ThiJ is a bacterial protein, annotated as a thiamine biosynthesis protein, and the binder here is a 124-residue nanobody.

The target sequence, which may be one domain of the protein: MRVLFPLPTHDFDPTESSIPWRALVDAGHEVVFATPDGRPSHADDRIISGRGFALWRQFLRAGVHARDTYAEMAASDAFQHPLRYDDLDLKAFDGVVLTGGHAPGMKSYLESPIVQALVAEHMRAGKPVGAICHGVLVAARARDPQTGRSVLHGRKTTALTRAQELTAWALTGLWLGSYYRTYPKTVQDEVTEALASPDDFISGPFSIRREGPRKPGIGFVVRDRNYVSGRFYVDAYRFAEAYLDIIQTRAA

The starting nanobody: QVQLVESVGGLVQPGDSLRLSCAASGPNFNSYHMAWFRQVPGKEREFVSHISRAGFTYYADSVEGRFTISRDSAKRTVYLQMNTLAPEDTAAYYCAADNGFALYYADPSSYDSWGQGTLVTVSS

Predicted complex (target, then binder):
């Protein structure tokens, strides 16, 4: 299976990208990256380094396995030679993974009509679509050309919850300002406006405990047919597992 | 539903090397992620090493640099080369396999198939 990871110019989340990437390549699938201009992207430097998180560093910095996995992803040939958005053939892939991140560099990806069109084609074709955190905004903004509505209209989904977004902002806002607030409207609020009912947004249980190779089991995802969504980095392993299950069920 | 058989372990001196092997029987060896765990009586099974079907390797901090995991698809066998052995490495060593999600590689509950174990004793 050939899976596309569209990325912004910079500022994507290293956990939410690299963990699904590792799961797919370990299972023998091909991952292809795309960036707005075809140059390699790089993850959010604060999340990698922990710089600027002060006392909250142990919760907000990416974990060791995720940082190591991101370094391996970044060194890969596919990551170093991404496709350009303008050169994408929307039908050339077997699936798509929409990674998260909240810093301003994400806007080049979150606002791209080409990435939105790619998601709409995958949803139309019943091809696997995964979206985590802010990546769910791309799906919410992708329009079904038949109905004029979001491709998420009539689907159940999760995303970065209002509580999680505002908590991160409250803990850091005095010196990081709006670093955790990509847009004035929260991710959950925008995604919910795209749904057929507010009840189709599923927040899941509260959690700040990240998964890892020794600590499975508390991540939360929402699956609706070919579509799977997660909230943020604590869900990254469960999200990768659920997306891989969809891909491998379709390949069988 | 792969069957796993470990090689005979042994009694060795500190600083010695020992190579364990694990022969897999059943279909689709190339679809399995393989691991070694070890257990001291009265303690939980401890992660030692993992090799994915794609060949990516992971090690517990306590063995990294001393142990090497490898696989041979032609022989349907996984190996654990253990160098610079210390008394702390004394344990029953288990081979494990799974054909599902590999990223919980250090959790014993993530593996569906297990060998019967082989004892490695390092003199103190």
């Amino acid at each position: 299976m050939r899976v596309l990871f569209p990325l912004p110019t910079h500022d994507f989340d290293p956990t939410e990208s690299s963990i699904p990437w590792r799961a797919l390549v370990d299972a023998g699938h091909e991952v292809v990256f795309a960036t707005p201009d075809g140059r390699p992207s790089h993850a959010d430097d604060r999340i990698i380094s922990g710089r600027g998180f002060a006392l909250w560093r142990q919760f907000l910095r990416a974990g060791v396995h995720a940082r190591d996995t991101y370094a391996e992803m970044a060194a890969s040939d596919a990551f170093q030679h991404p496709l350009r958005y303008d050169d994408l053939d929307l039908k050339a892939f077997d699936g798509v993974v929409l990674t998260g991140g909240h810093a301003p560099g994400m806007k080049s990806y979150l606002e791209s009509p080409i990435v939105q069109a790619l998601v709409a084609e995958h949803m139309r074709a019943g091809k696997p679509v995964g979206a985590i955190c802010h990546g769910v905004l791309v799906a919410a903004r992708a329009r079904d050309p038949q109905t004029g509505r979001s491709v998420l209209h009539g689907r159940k989904t999760t995303a970065l919850t209002r509580a999680q977004e505002l908590t991160a902002w409250a803990l850091t806002g005095l010196w990081l300002g709006s670093y955790y607030r990509t847009y004035p409207k929260t991710v959950q609020d925008e995604v919910t406006e795209a749904l057929a009912s507010p009840d189709d947004f599923i927040s899941g249980p509260f959690s700040i405990r990240r998964e890892g190779p020794r600590k499975p089991g508390i991540g939360f995802v929402v699956r609706d047919r070919n579509y799977v969504s997660g909230r943020f980095y604590v869900d990254a392993y469960r999200f990768a597992e659920a997306y891989l299950d969809i891909i491998q069920t379709r390949a069988a | 539903q792969v069957q796993l058989v470990e090689s005979v372990g042994g009694l060795v001196q500190p600083g010695d090397s020992l190579r364990l092997s694990c022969a897999a029987s059943g279909p689709n060896f190339n679809s399995y992620h393989m691991a070694w765990f070890r257990q001291v009586p009265g303690k939980e099974r401890e992660f030692v090493s993992h090799i994915s079907r794609a060949g990516f390797t992971y090690y517990a901090d306590s063995v990294e640099g001393r142990f090497t995991i490898s696989r041979d698809s032609a022989k349907r066998t996984v190996y654990l080369q253990m160098n610079t052995l210390a008394p702390e490495d004394t344990a029953a060593y288990y081979c494990a396999a799974d054909n599902g999600f590999a990223l919980y590689y250090a959790d014993p509950s993530s593996y569906d198939s297990w060998g019967q174990g082989t004892l490695v004793t390092v003199s103190s």

The site on ThiJ combines helical surface, including I19 to A27 and Y237 to L244, with a loop running from E211 to G217. The nanobody meets it with its CDR2 and CDR3 loops. Numbering is sequential along each chain and follows no antibody scheme. Every structure and binding outcome here comes from a prediction model, with nothing measured.

Each mutant is built on, and compared with, the best design so far, called the working design. Edited residues always belong to the nanobody.

## Isoleucine at 58

What does Y58I do to a CDR2 tyrosine that hydrogen-bonds to the target's R22?

Predicted binding is essentially unchanged. I58 only grazes the target's R22 and H65, while the nanobody's Y104 trades a hydrogen bond to the R238 backbone for one to E241. The tyrosine's bond seems dispensable, and the starting nanobody remains the working design.

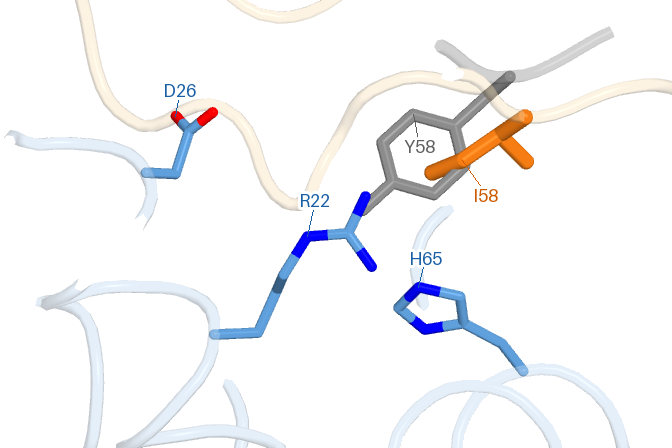
Y58I near the target's R22, D26 and H65, with the old side chain gray, the new one orange and target residues blue. Throughout, dashed lines are the polar contacts of just the one model drawn; only those that persist from model to model count as bonds in the text.

## Histidine, methionine and valine

How does F56H+A106M+P108V fare? F56 lies against the target's R22, V25 and D26. A106 touches P213 and R214 on the target loop and forms a backbone-to-backbone hydrogen bond with P213. P108 has no lasting contact.

This mutant is predicted to bind more tightly and becomes the working design. H56 rests on D26, M106 keeps the alanine's contacts, and V108 stays clear of the target, though Y104 stops packing against E211. Histidine may suit the charged surroundings better than phenylalanine, and methionine may cover more of the loop, but no edit can be credited alone.

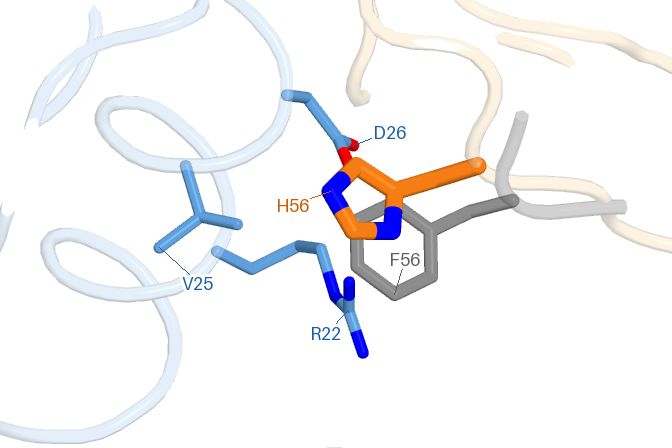
F56H beside the target's R22, V25 and D26.

## Two tyrosines and an aspartate

What happens with Y58G+Y104L+D107N? In the working design, Y58 brushes the target's R22, D26 and H65, and D107 brushes P213 and R214. Y104 hydrogen-bonds to E211 and leans on Y237.

Predicted binding is far weaker, and the mutant is dropped. It has no reliable pose from which to read contacts. Leucine cannot supply Y104's hydrogen bond, a plausible cause, although the other edits may contribute.

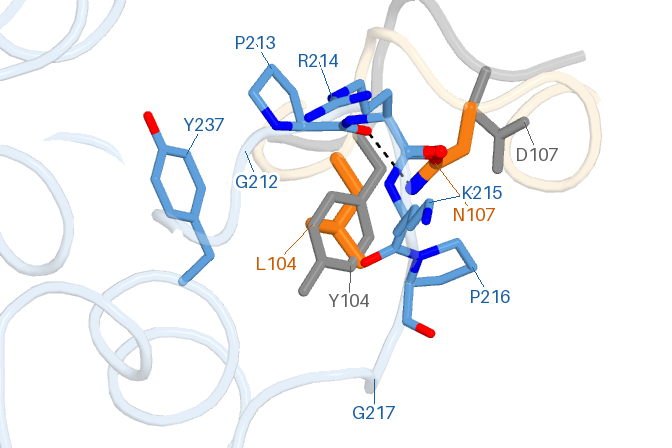
Y104L and D107N by the target's G212 to G217 and Y237.

## The base of CDR3

Does D98H matter, given that D98 makes no steady contact with ThiJ?

The modelled interface improves, and D98H joins the working design. H98 has no steady target contact either, so contacts do not explain the gain. An effect on CDR3's shape or charge is possible.

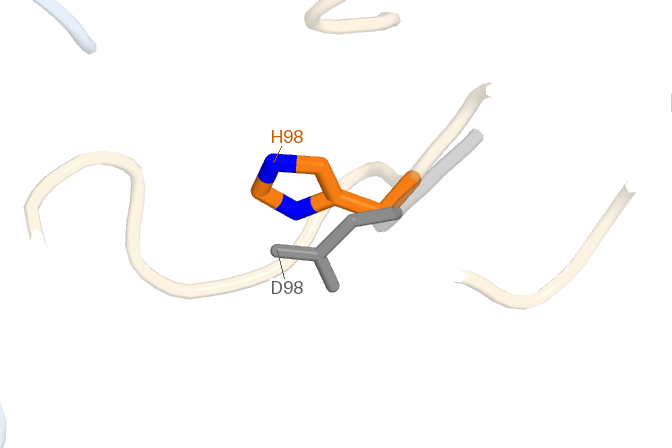
D98H, with no target residue near enough to draw.

## Swapping bulk in both loops

What comes of R53W+A54G+Y104F? R53 touches the target's A27 and hydrogen-bonds to its backbone, and A54 sits on D26. Y104 bonds to E211 while resting on P216 and Y237.

The combination is computed to be highly unfavorable and is discarded. W53 covers the target's A27 and G28 without the hydrogen bond, G54 hardly reaches D26, and F104 meets P216, Y237 and R238 but cannot bond to E211. The nanobody's L103 also loses I19. Giving up polar anchors in both loops probably adds up.

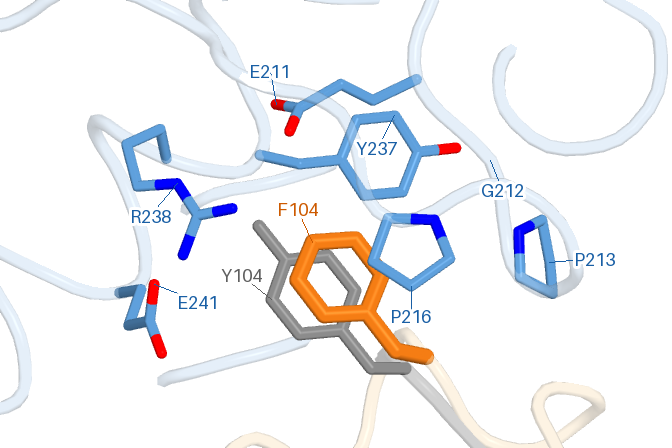
Y104F among the target's E211, P216, Y237, R238 and E241.

## Arginine at 104

Can Y104R stand in for the tyrosine that bonds to the target's E211 and packs against P216 and Y237?

The mutant is predicted to bind more weakly, so the tyrosine stays. R104 forms salt bridges with E211 and E241 and still touches P216, but it loses Y237 and brings its positive charge close to the target's R238. Lost aromatic packing and repulsion likely outweigh the new ion pairs.

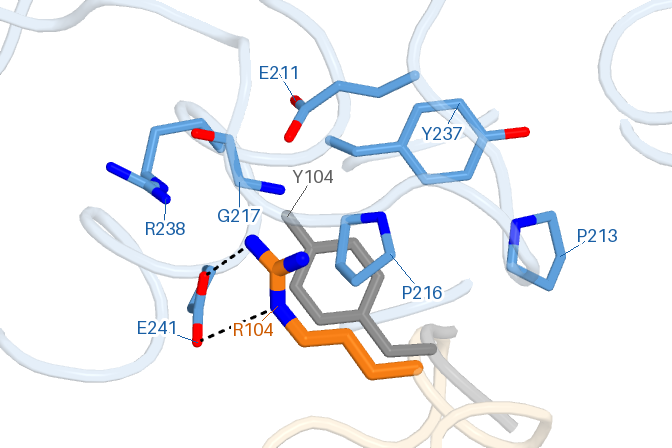
Y104R amid the target's E211, P216, Y237, R238 and E241.

## Three small steps

How do the conservative edits S52T+Y104F+D107Q play out? S52 rests on the target's D26, Y104 bonds to E211 beside P216 and Y237, and D107 touches P216.

The modelled interface deteriorates, and the edits are left behind. T52 holds on to D26, and Q107 adds a hydrogen bond to the R214 backbone. F104 packs well but again lacks the bond to E211. Elsewhere, the nanobody's H56 and Y58 lose hydrogen bonds to the target's E72 and H65, and L103 loses I19. Both F104 mutants share that last loss, hinting that the tyrosine's hydroxyl helps seat CDR3.

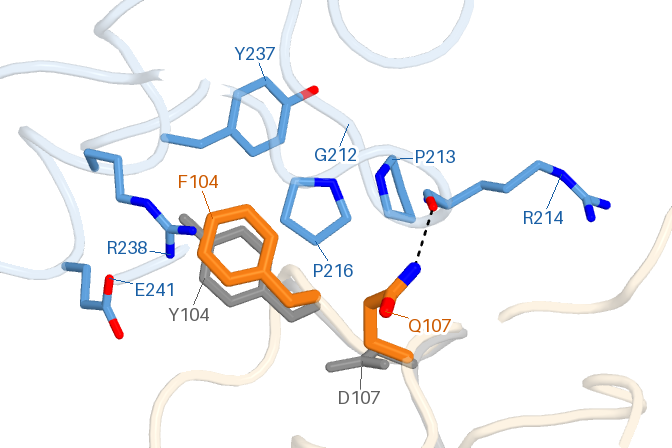
Y104F and D107Q near the target's R214, P216, Y237 and R238.

## Shorter side chains

What is the effect of R53H+L103S+Y105G? R53 bonds to the backbone of the target's A27, L103 nestles among I19, R22, A23 and Y237, and Y105 lies on P213.

Predicted binding drops steeply, with no dependable pose, and the working design stands. Serine and glycine remove much of CDR3's nonpolar surface, probably leaving the helical patch and the proline poorly covered.

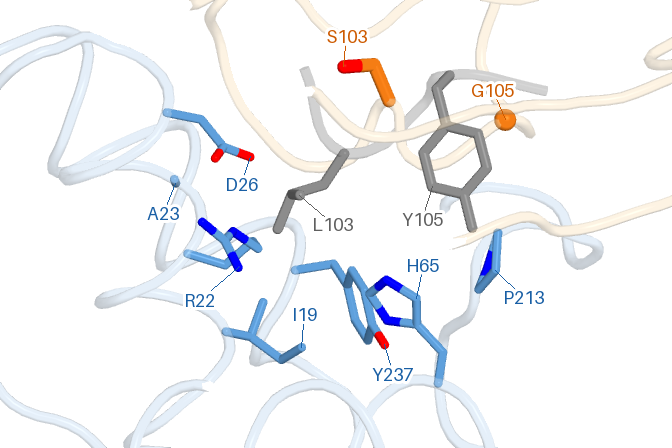
L103S and Y105G with the target's I19, R22, A23, P213 and Y237.

## Leucine, isoleucine and aspartate

What about S52L+L103I+Y105D? S52 contacts the target's D26, L103 fills the patch between I19, R22, A23 and Y237, and Y105 covers P213.

This mutant is predicted to bind much more weakly and is set aside. No convincing complex emerges. Leucine may crowd D26, isoleucine branches closer to the backbone than the leucine it replaces, and aspartate is a poor partner for a proline ring. Any of these could be responsible.

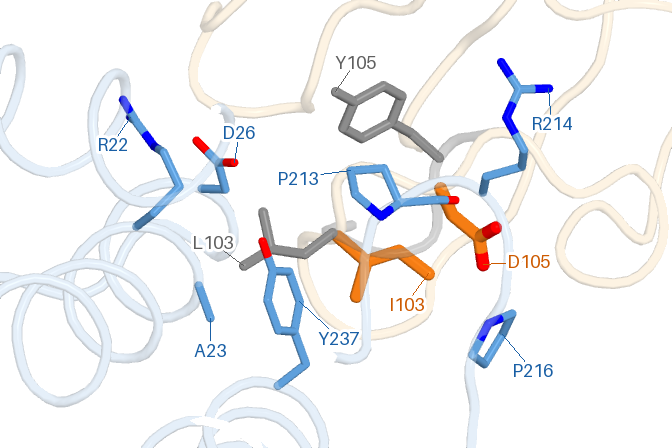
L103I and Y105D, overlaid on the working design's pose, near the target's R22, A23, P213 and Y237.

## More polar side chains

How does ThiJ receive S52K+F101Y+Y105Q? S52 sits against the target's D26, F101 against A23, Y237, A240 and E241, and Y105 against P213.

The set is computed to be very unfavorable and is not kept. Its pose is too uncertain to interpret. Lysine could in principle pair with D26 but may be too long here, tyrosine adds a hydroxyl that needs room, and glutamine gives up the ring that covered P213.

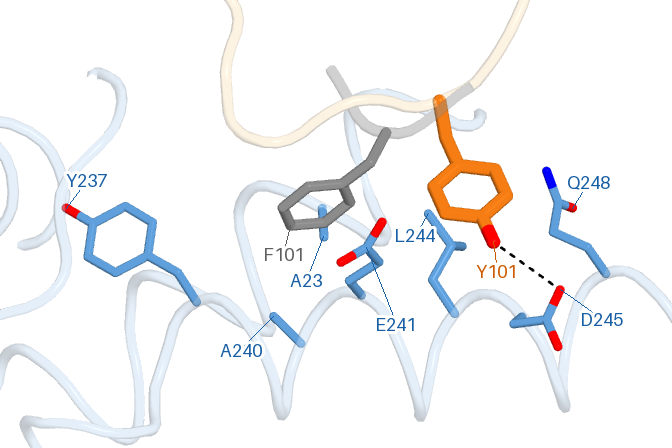
F101Y near the target's A23, Y237, A240, E241 and L244.

## Aliphatic for aromatic

Can Y58I+F101M+Y105L replace three rings? Y58 now hydrogen-bonds to the target's H65, F101 lies across A23, Y237, A240 and E241, and Y105 rests on P213.

The modelled interface deteriorates sharply, leaving no credible pose, so the working design holds. Y58I was neutral in the starting nanobody, which points toward the CDR3 edits. Aromatic rings stack well on proline, and leucine at 105 may not reproduce that fit.

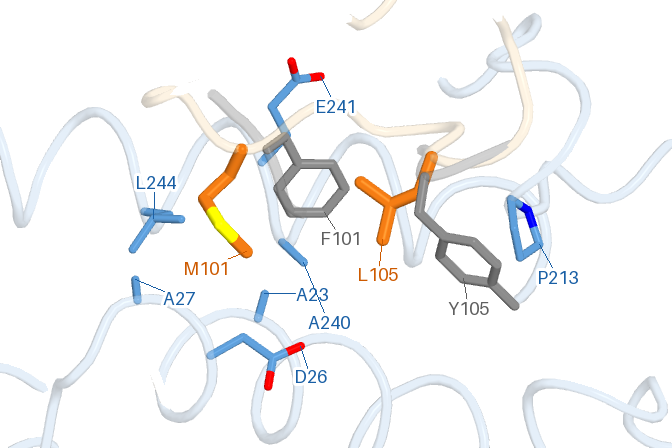
F101M and Y105L, overlaid on the working design's pose, by the target's A23, P213, A240 and E241.

## Reaching into CDR1

What follows from H33I+Y104R+D107S? H33 in CDR1 just grazes the target's D26, Y104 engages E211, P216 and Y237, and D107 touches P216.

Predicted binding is much weaker, no pose can be trusted, and the mutant is abandoned. Y104R was already unfavorable alone, and the larger drop suggests that H33I, D107S or both add to the cost.

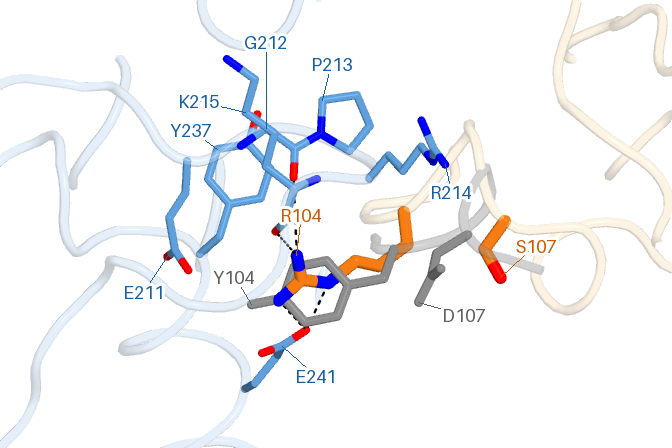
Y104R and D107S near the target's E211 to K215, Y237 and E241.

## Paired leucines

How does R53E+Y104L+Y105L turn out? R53 bonds to the backbone of the target's A27, Y104 bonds to E211 and packs with P216 and Y237, and Y105 meets P213.

The mutant is predicted to bind far more weakly and goes no further. Without a settled pose, only chemistry can guide us: both tyrosine rings are gone, and glutamate cannot donate arginine's hydrogen bond and may be repelled by the target's D26.

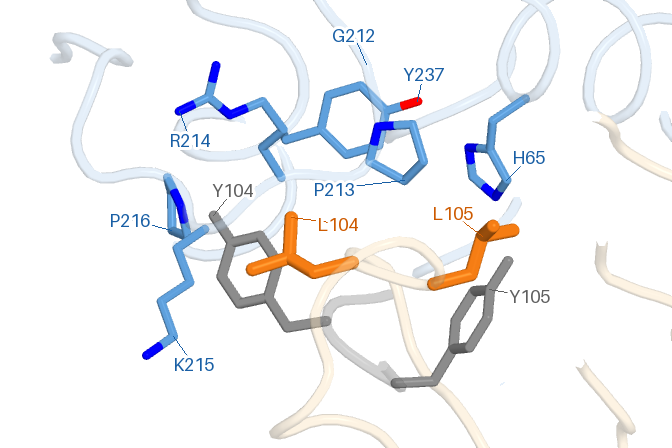
Y104L and Y105L alongside the target's H65, P213, P216 and Y237.

## The middle of CDR3

What does L103A+Y104K+M106E change? L103 contacts the target's I19, R22, A23 and Y237, and Y104 contacts E211, P216 and Y237. M106 lies along P213 and R214, bonded to the P213 backbone.

These edits are computed to be strongly unfavorable and are rejected. The model finds no clear placement. Lysine and glutamate might pair with E211 and R214, but that presumably cannot repay the packing lost at 103 and 104.

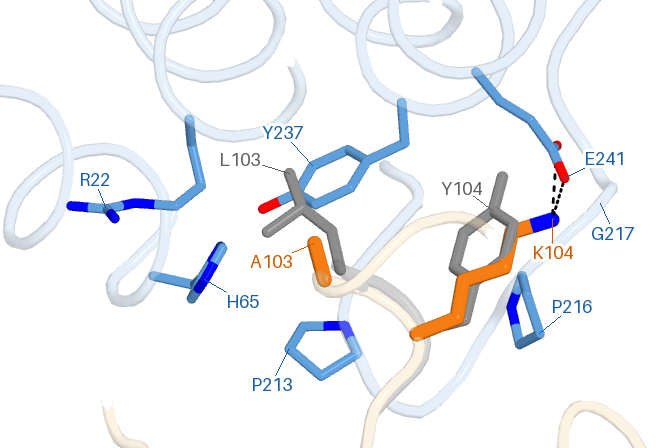
Y104K and L103A near the target's R22, P216, Y237 and E241.

## Asparagine at 104

Is a smaller hydrogen-bonding residue enough? Y104N alone replaces the tyrosine that bonds to the target's E211 and rests on P216 and Y237.

Predicted binding falls a long way, with no reliable pose, and Y104 is retained. Asparagine is probably too short to reach E211 and too small to span P216 and Y237. This single edit also suggests that losing Y104 could account for much of the decline in the combinations that replaced it.

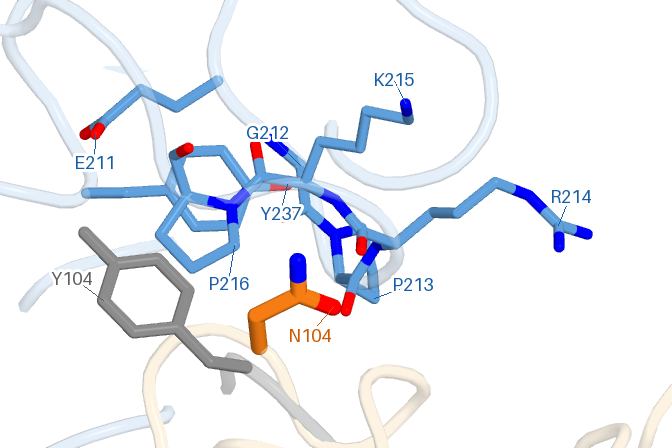
Y104N, overlaid on the working design's pose, beside the target's E211, P216 and Y237.

## An edit in each CDR

Where does N28T+Y58N+F101V lead? The nanobody's N28 has no steady target contact, Y58 hydrogen-bonds to the target's H65, and F101 lies against A23, Y237, A240 and E241.

Predicted binding is stronger, and this becomes the working design. Neither T28 nor N58 holds a target contact, while V101 touches A23, E241 and L244. The nanobody's A102 now reaches D26, Y104 adds K215, and Y105 gains a backbone-to-backbone hydrogen bond with P213. The compact valine may let CDR3 settle closer, though no edit is isolated. Evidently 101 need not be aromatic, which casts more suspicion on the Y105 edits that accompanied F101Y and F101M.

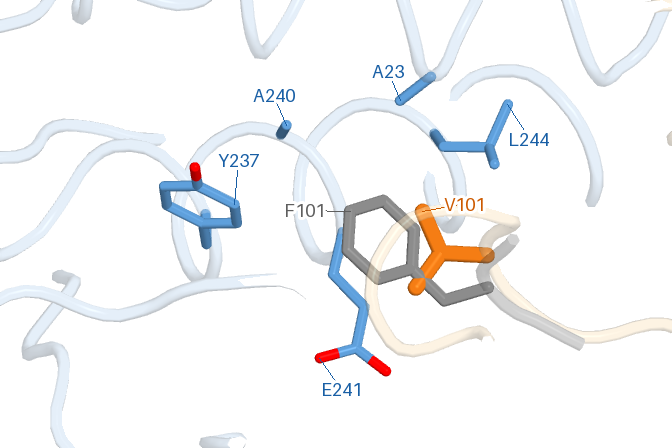
F101V against the target's A23, Y237, A240, E241 and L244.

## The resulting design

The best design overall carries N28T+F56H+Y58N+D98H+F101V+A106M+P108V. It is predicted to bind far more tightly than the start, although its modelled interface is only moderately confident.

Its sequence: QVQLVESVGGLVQPGDSLRLSCAASGPTFNSYHMAWFRQVPGKEREFVSHISRAGHTNYADSVEGRFTISRDSAKRTVYLQMNTLAPEDTAAYYCAAHNGVALYYMDVSSYDSWGQGTLVTVSS

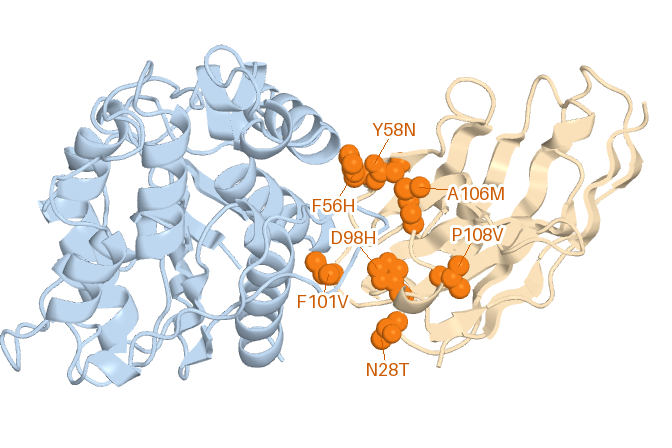
The whole complex, with ThiJ pale blue, the nanobody pale orange and side chains that differ from the start as orange spheres.

## What ThiJ wants from a binder

The predictions favor an interface built on CDR3. The clearest preference is tyrosine at 104, whose hydroxyl bonds to the target's E211 while its ring packs with P216 and Y237. They also favor keeping L103 in the patch formed by I19, R22, A23 and Y237, and Y105 on P213, although these were only replaced in combinations. The backbones of 105 and 106 bond to P213, with M106 lying along R214 and D107 touching P216. At 101, a compact nonpolar valine fits against the target's A23, E241 and L244.

In CDR2, the favored design keeps small S52 and A54 against the target's D26 and uses R53 to bond to the A27 backbone. H56 hydrogen-bonds to the target's R22 and E72. Position 58 needs no tyrosine, and histidine is preferred to aspartate at 98 for reasons the contacts do not reveal.

Above all, the predictions argue against replacing Y104, even to gain salt bridges. More tentatively, they argue against shrinking or reshaping L103, removing the ring at 105, enlarging S52 and giving up R53.